Client: My target is Csx16, a CRISPR-associated protein from Gammaproteobacteria: MTTLFVSRHPGALDWAAGEGLAVDAVIAHLDPQTIQPGDVVIGTLPIHLAARVCERGGRYLHLSLELPPDWRGRELSAADLRRFGARLEEYRVIPIAADPLRPD

The starting binder is a nanobody: QVQLQESGGGLVQAGGSLRLSCAASGSDFSIILMGWYRQAPGKQRELVAAITERGNPLYANSVKGRFTISRDNAANTVYLQMNSLKPEDTAVYYCNVQVEGRGDDVEEYWGQGTQVTVSS

Structure prediction before any mutation:
């Protein structure tokens, strides 16, 4: 089992350190082909990459927060992340259909 | 471009201590994260410890309480104090530095590695 923290955001890195998270790597860019069954991925992945993690038998822990509208687009510190309820939530992400707006 | 100079590895008996250091040099860079990974024969490279620009440390569970990471931002140098060393700590230790690149990209630099050998 390998736990990967995937983020380029300095505030998220500081947040993870302050939470005492134990991780086996901190990486800026995830290649989902490196994921093996039982691996844990923590981050804010686009939904299709999170789906690839789950497809390969990995677990996806999303760094979730409740961002007020007037804070959108701002660089957030670890303190800001804590203020806005930063937490890890596990999702199993499964794609349903390719090209779903085409008639079958 | 960032250059890394590592020092401090070697042979030590179980229960002993070593201190690793890694100095980053170069022009016009902003370091986001500094740390140490290790790789034992036949195993994947794994994080040992990392420290953010603000001095907040991250540790692997296997070293928590035994290793202490610190940094000197003025010297762009990271230190790893390794206490209570065990034979399972035997590995090549690699300095790792992540810097902010142009366009909010992250550039990663690796040291050449230094051998740490812990005898029983």
């Amino acid at each position: 089992m390998t736990t990967l923290f995937v983020s380029r955001h300095p505030g998220a890195l500081d947040w993870a350190a302050g939470e005492g998270l134990a991780v086996d790597a901190v990486i800026a860019h995830l290649d989902p082909q490196t994921i093996q069954p039982g691996d844990v991925v923590i981050g804010t992945l686009p939904i299709h990459l999170a789906a690839r993690v789950c497809e390969r038998g990995g677990r996806y822990l999303h760094l979730s927060l409740e961002l007020p509208p007037d804070w959108r687009g701002r660089e957030l510190s670890a303190a800001d992340l804590r203020r806005f309820g930063a937490r890890l939530e596990e999702y199993r992400v499964i794609p349903i259909a390719a090209d779903p707006l085409r008639p079958d | 471009q960032v250059q890394l100079q590592e020092s401090g590895g070697g042979l030590v008996q179980a229960g002993g201590s070593l201190r690793l250091s890694c100095a980053a040099s170069g022009s016009d860079f902003s370091i986001i994260l500094m740390g140490w990974y290790r790789q034992a024969p036949g195993k994947q490279r794994e994080l040992v410890a990392a420290i953010t620009e603000r001095g907040n440390p991250l540790y692997a569970n296997s070293v928590k309480g035994r290793f202490t990471i610190s940094r000197d931002n003025a010297a762009n140098t990271v230190y790893l104090q390794m206490n209570s060393l065990k034979p399972e700590d035997t590995a090549v230790y690699y300095c790792n530095v992540q810097v902010e690149g142009r366009g909010d990209d992250v550039e990663e630099y690796w040291g050449q590695g230094t051998q740490v050998t812990v005898s029983s």

How does it sit?

Consultant: The structures and outcomes I describe are all computed, and none comes from an assay. Numbering is sequential along each chain, without an antibody scheme.

The binder's framework lies along a target strand, with Tyr37 and Leu47 hydrogen-bonding to the backbone of target Val26 and Asp24. Its CDR2 loop covers a helix, where Thr52, Arg54 and Asn56 gather around target Asp14 and Leu58 rests against Ala16 and Ala17. CDR1 touches target Pro10 and Val26, while CDR3 reaches Arg8, Val26 and Ala28. This design is our first reference.

Client: True or false: N56I with P57K would boost predicted affinity.

Consultant: False; predicted affinity drops sharply. In the reference, binder Asn56 hydrogen-bonds to target Asp14 and Pro57 grazes Ala17. Isoleucine cannot make that bond, and lysine frees a backbone that proline restrains. The mutant has no reliable placement, so the cause stays open.

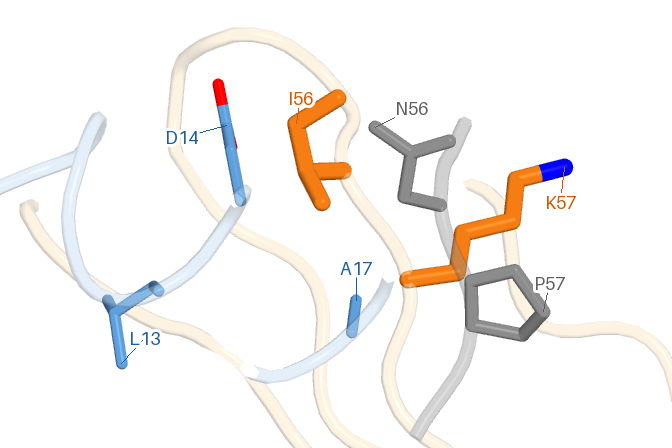
N56I and P57K near target Leu13, Asp14 and Ala17, with old side chains gray, new ones orange and target residues blue. Each close-up shows one of several predicted models, with close polar atoms joined by dashes; the discussion ignores those that don't recur across predictions.

Client: Should I prioritize D105S when choosing which binders to make?

Consultant: No particular reason; predicted binding is about the same. Neither aspartate nor serine at this CDR3 position holds a steady contact. Neighboring Asp104 gains a salt bridge and a backbone hydrogen bond with target Arg8, without evident benefit. The reference stays.

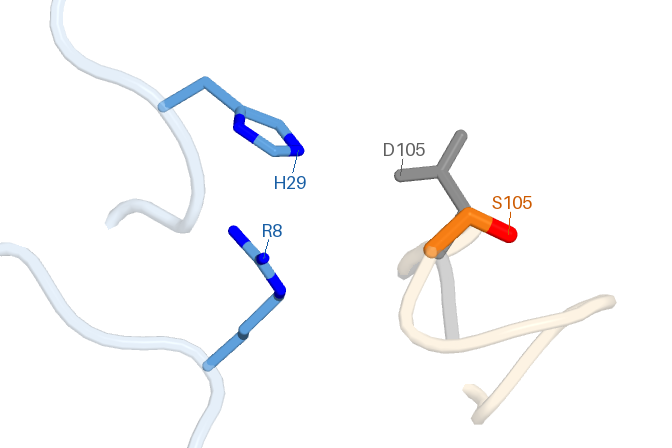
D105S with target Arg8 and His29.

Client: Suppose someone swapped in T52Y and Q98M. Would that be an upgrade?

Consultant: No, a large predicted downgrade, with no dependable pose. Binder Thr52 nestles against target Leu13 and Asp14, hydrogen-bonding to the latter, and Gln98 in CDR3 bonds to the backbone of Val26. Tyrosine may be too bulky for the threonine's place, though the methionine could also contribute.

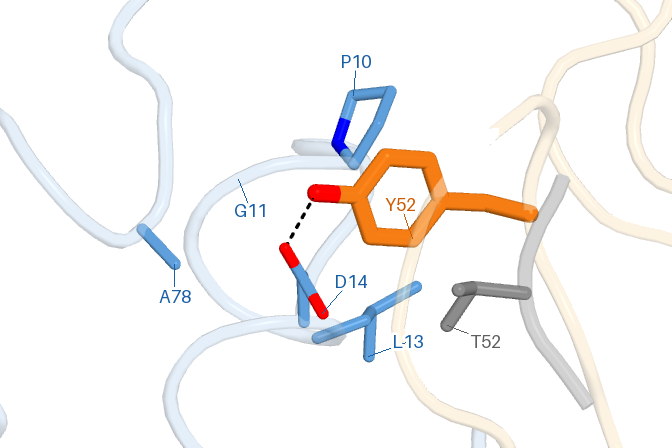
T52Y with target Pro10, Gly11, Leu13, Asp14 and Ala78.

Client: Is binding impaired by R54I with L58R?

Consultant: Yes, severely in the prediction, and the mutant finds no convincing position. Isoleucine cannot form binder Arg54's salt bridge to target Asp14, and arginine brings a charge to where Leu58 meets Ala16 and Ala17. That nonpolar patch plausibly suits a charge poorly, but the two effects cannot be separated.

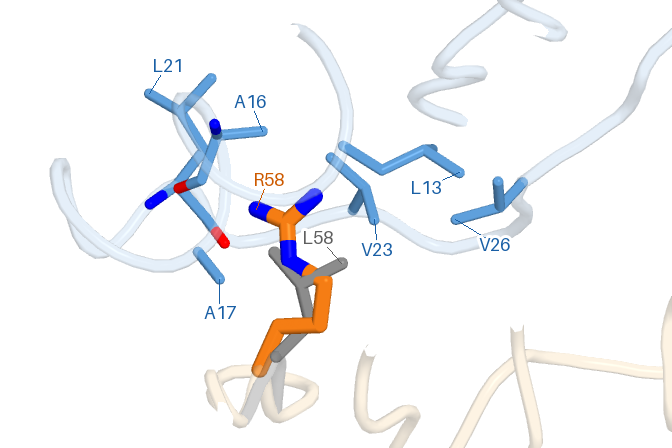
L58R, with the mutant laid onto the reference pose, beside target Leu13, Ala16, Ala17, Leu21, Val23 and Val26.

Client: Rate I32L with V106L: helps, hurts, or neutral?

Consultant: Hurts, by the prediction. In the reference, binder Ile32 in CDR1 leans on target Pro10, and Val106 in CDR3 fits against Arg8 and Ala28. The mutant's placement is uncertain. Both mutations stay hydrophobic but move the side chain's branch point, which suggests shape matters at one site or both.

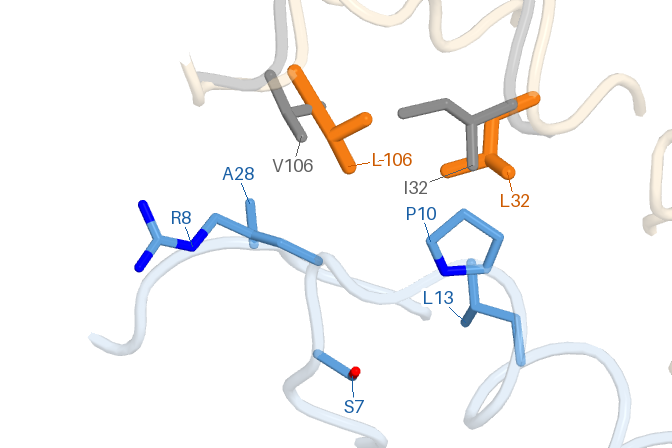
V106L and I32L with target Ser7, Arg8, Pro10, Leu13 and Ala28.

Client: True or false: L58P with E108L would raise computed affinity.

Consultant: False; computed affinity goes down. Proline only skims target Leu13, Ala17 and Val26, where leucine sat firmly against the helix. Binder position 108 makes no steady contact either way. Binder Ile32, Leu33 and Ala50 gain contacts and an unfavorable pairing of binder Glu46 with target Asp24 disappears, but Thr52 loses its hold on Asp14. I infer that the weaker helix contacts outweigh those gains.

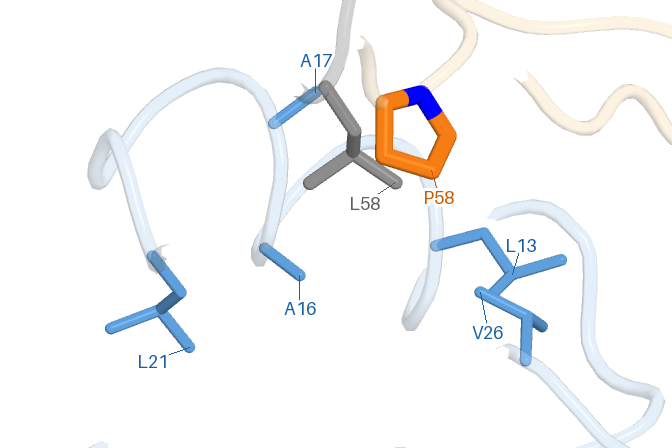
L58P with target Leu13, Ala16, Ala17, Leu21 and Val26.

Client: Should N56K with L58V be a priority?

Consultant: No, deprioritize it; expected binding falls steeply, and no trustworthy pose emerges. Lysine replaces binder Asn56, a hydrogen-bond partner of target Asp14, and any attraction between the charges fails to rescue the mutant. Valine may be too short to cover Ala16 and Ala17 as Leu58 does.

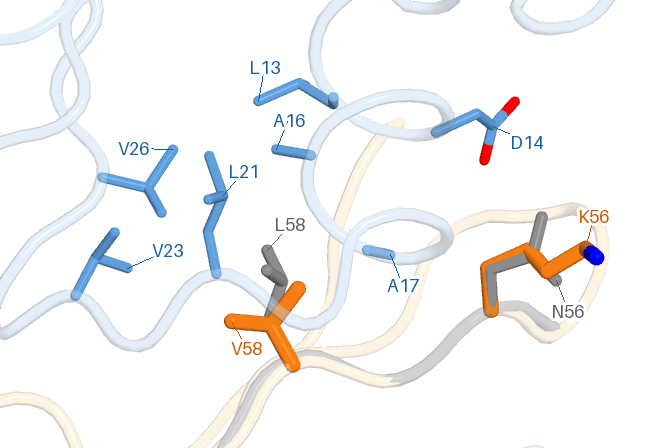
L58V and N56K, with the mutant laid onto the reference pose, beside target Leu13, Asp14, Ala16, Ala17, Leu21, Val23 and Val26.

Client: Would swapping in L58F be an upgrade?

Consultant: Yes, a predicted upgrade, and this mutant becomes the reference. Phenylalanine keeps leucine's contacts with target Ala16 and Ala17 and extends to Val26. Binder Val106 also gains a backbone hydrogen bond with His29. This single mutation earns the credit, probably because the ring fills the hydrophobic space between helix and strand.

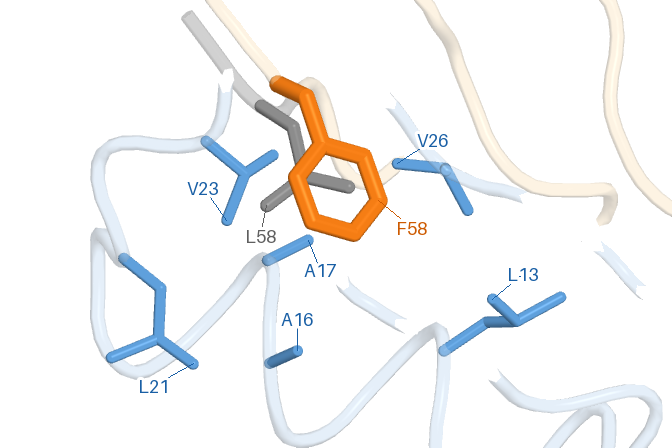
L58F with target Leu13, Ala16, Ala17, Leu21, Val23 and Val26.

Client: Do N56L and Q98W together impair binding?

Consultant: Not at all; predicted binding is enhanced, and both enter the reference. Binder Leu56 lies against target Asp14 in place of asparagine's hydrogen bond. Trp98 gives up glutamine's bond to the Val26 backbone but spreads across Leu13, Val26, Ile27 and Ala28. The hydrogen bond to target His29 now comes from binder Asp105 instead of Val106. Burying more nonpolar surface seems to repay the lost bonds, though neither mutation can be credited alone.

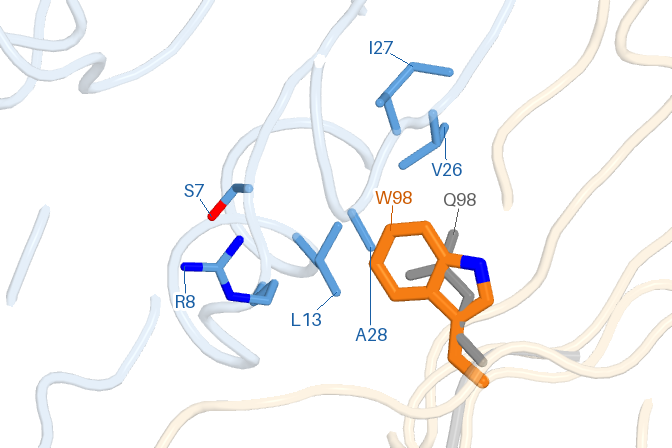
Q98W with target Ser7, Arg8, Leu13, Val26, Ile27 and Ala28.

Client: How would you rate R54H with P57M?

Consultant: It helps in the prediction, so both are carried forward. In the current reference, binder Arg54 touches target Asp14 without its earlier salt bridge. Histidine keeps that contact and adds a hydrogen bond. Met57 only brushes Ala17, as proline did. The new bond is a plausible explanation, but methionine could also alter the loop's shape.

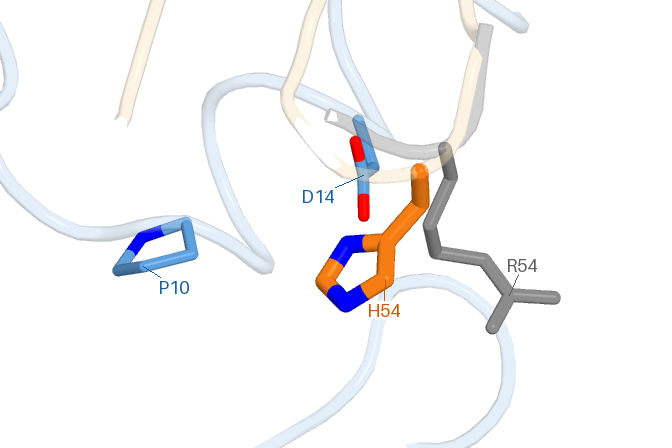
R54H with target Pro10 and Asp14.

Client: True or false: L56V with F58L would strengthen modelled binding.

Consultant: False; modelled binding weakens greatly. Binder Leu56 sits against target Asp14, whereas valine hardly reaches it or Ala17. Phe58 by now spans Ala16, Ala17, Val23 and Val26, and leucine retains only Ala17. Shrinking both side chains appears to leave CDR2 loosely seated.

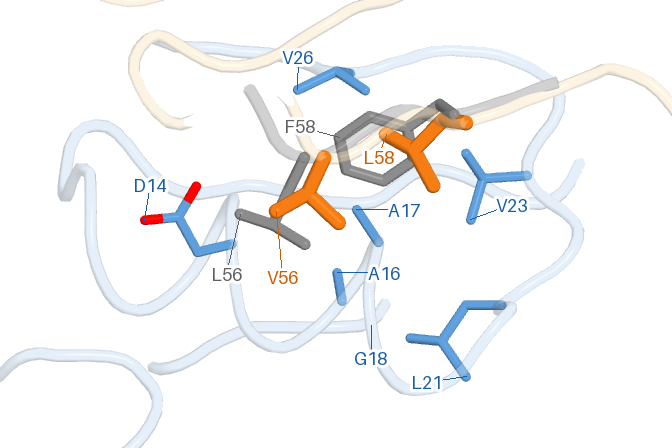
F58L and L56V with target Asp14, Ala16, Ala17, Gly18, Leu21, Val23 and Val26.

Client: Should I move D105E up the queue?

Consultant: There is no particular reason to; expected binding is essentially unchanged, and the reference stands. Binder Asp105 now has a salt bridge to target Arg8 and a hydrogen bond to His29, and the longer glutamate holds neither steadily. Perhaps these contacts are worth little because water competes for them.

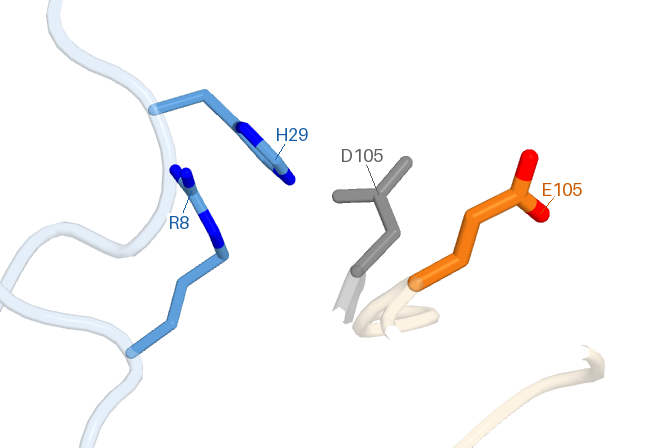
D105E with target Arg8 and His29.

Client: Suppose we put in L56F and D104E. Is that an upgrade?

Consultant: No, the prediction is more of a wash, so neither is kept. Binder Phe56 preserves leucine's contact with target Asp14 and adds Gly18. In CDR3, Glu104 loses aspartate's faint touch on Arg8. Position 56 seems to have room for a ring without needing one, unless the two mutations cancel.

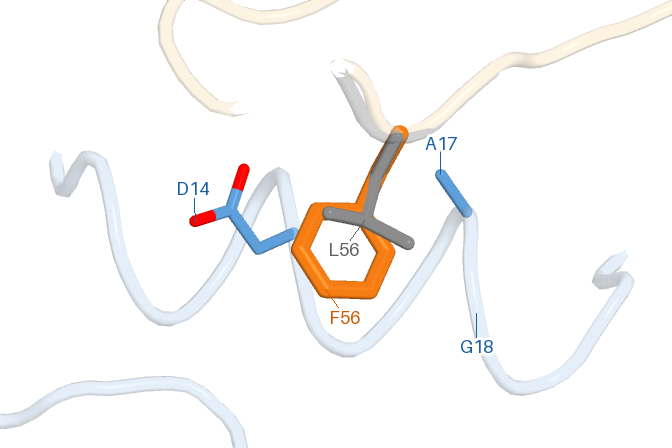
L56F with target Asp14, Ala17 and Gly18.

Client: Is binding impaired by F58L with V106P?

Consultant: Yes, heavily in the model, which cannot place this mutant with confidence. The mutations remove the binder's ring between target helix and strand, along with the valine beside Arg8 and Ala28. Leucine is already the poorer choice at 58 in the earlier comparison, and proline may also distort CDR3.

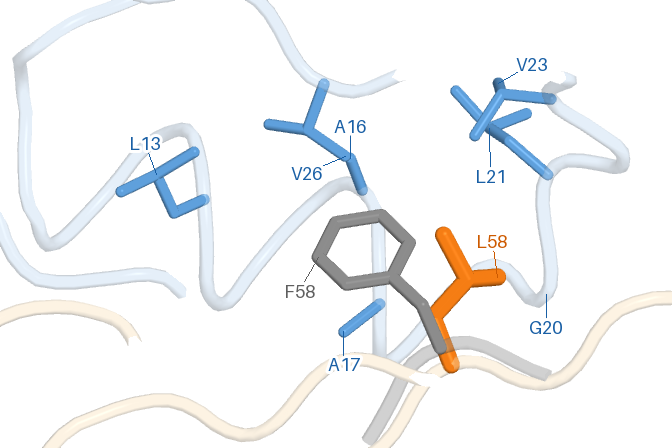
F58L, with the mutant laid onto the reference pose, beside target Leu13, Ala16, Ala17, Gly20, Leu21, Val23 and Val26.

Client: V106L with E108Q: helps, hurts, or neutral?

Consultant: It hurts predicted binding. Binder Leu106 still meets target Arg8 but loses valine's contact with Ala28, and Asp105 loses its bond to His29. Gln108 just grazes Ala28, where glutamate had no steady contact. Both mutants containing V106L fare worse, hinting that compact valine fits better, though it never changes alone.

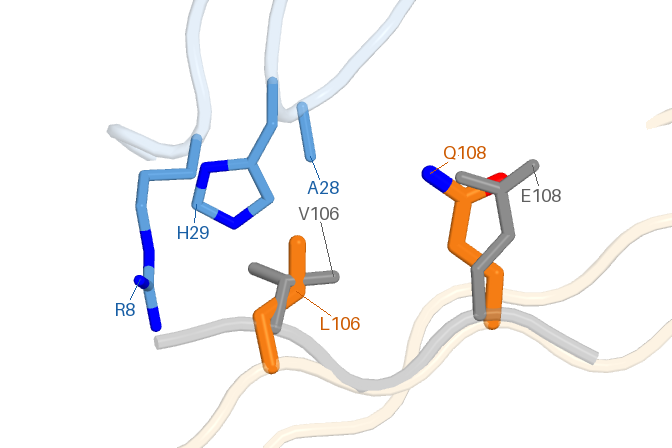
V106L and E108Q with target Arg8, Ala28 and His29.

Client: True or false: I32G with T52K would boost expected affinity.

Consultant: False; expected affinity plunges, and no credible pose remains. Binder Ile32 only grazes target Leu13 in this reference, whereas Thr52 fits against Leu13 and hydrogen-bonds to Asp14. Lysine, like tyrosine earlier, may be too large there, although glycine could also loosen CDR1.

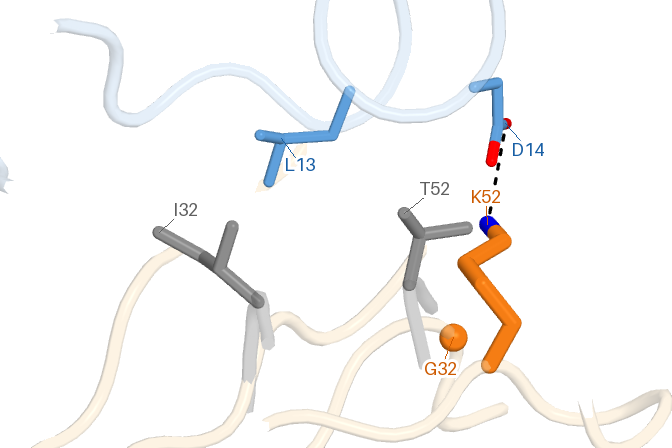
T52K and I32G with target Leu13 and Asp14.

Client: Which design comes out best overall?

Consultant: The one carrying R54H, N56L, P57M, L58F and Q98W. It has a confident modelled interface and is predicted to bind far better than the start. Its sequence is: QVQLQESGGGLVQAGGSLRLSCAASGSDFSIILMGWYRQAPGKQRELVAAITEHGLMFYANSVKGRFTISRDNAANTVYLQMNSLKPEDTAVYYCNVWVEGRGDDVEEYWGQGTQVTVSS

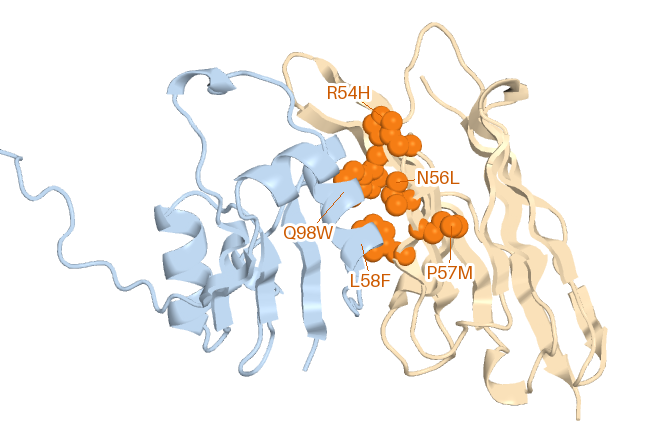
The whole final complex, with the target pale blue, the binder pale orange and side chains that differ from the start as orange spheres.

Client: So what does this target want from a binder?

Consultant: The predictions favor large hydrophobic side chains between its helix and strand. The clearest case is binder Phe58, covering target Ala16, Ala17, Val23 and Val26. Trp98, over Leu13 and Val26 through Ala28, fits the same picture, though its gain is shared with Leu56.

Around target Asp14, they favor a small hydrogen-bonding threonine at binder position 52, histidine at 54, and leucine or phenylalanine at 56. Along the strand, the best design retains Leu33 against Val26 and the hydrogen bonds from Tyr37 and Leu47 to the target backbone, although these positions are never varied. Compact Val106 suits target Arg8 and Ala28, while swapping Asp105 changes little.

They disfavor smaller or charged residues at 58, bulky ones at 52, isoleucine, valine or lysine at 56, and leucine or proline at 106. Most of those warnings rest on paired mutations, so they are less certain than the predicted preference for phenylalanine at 58.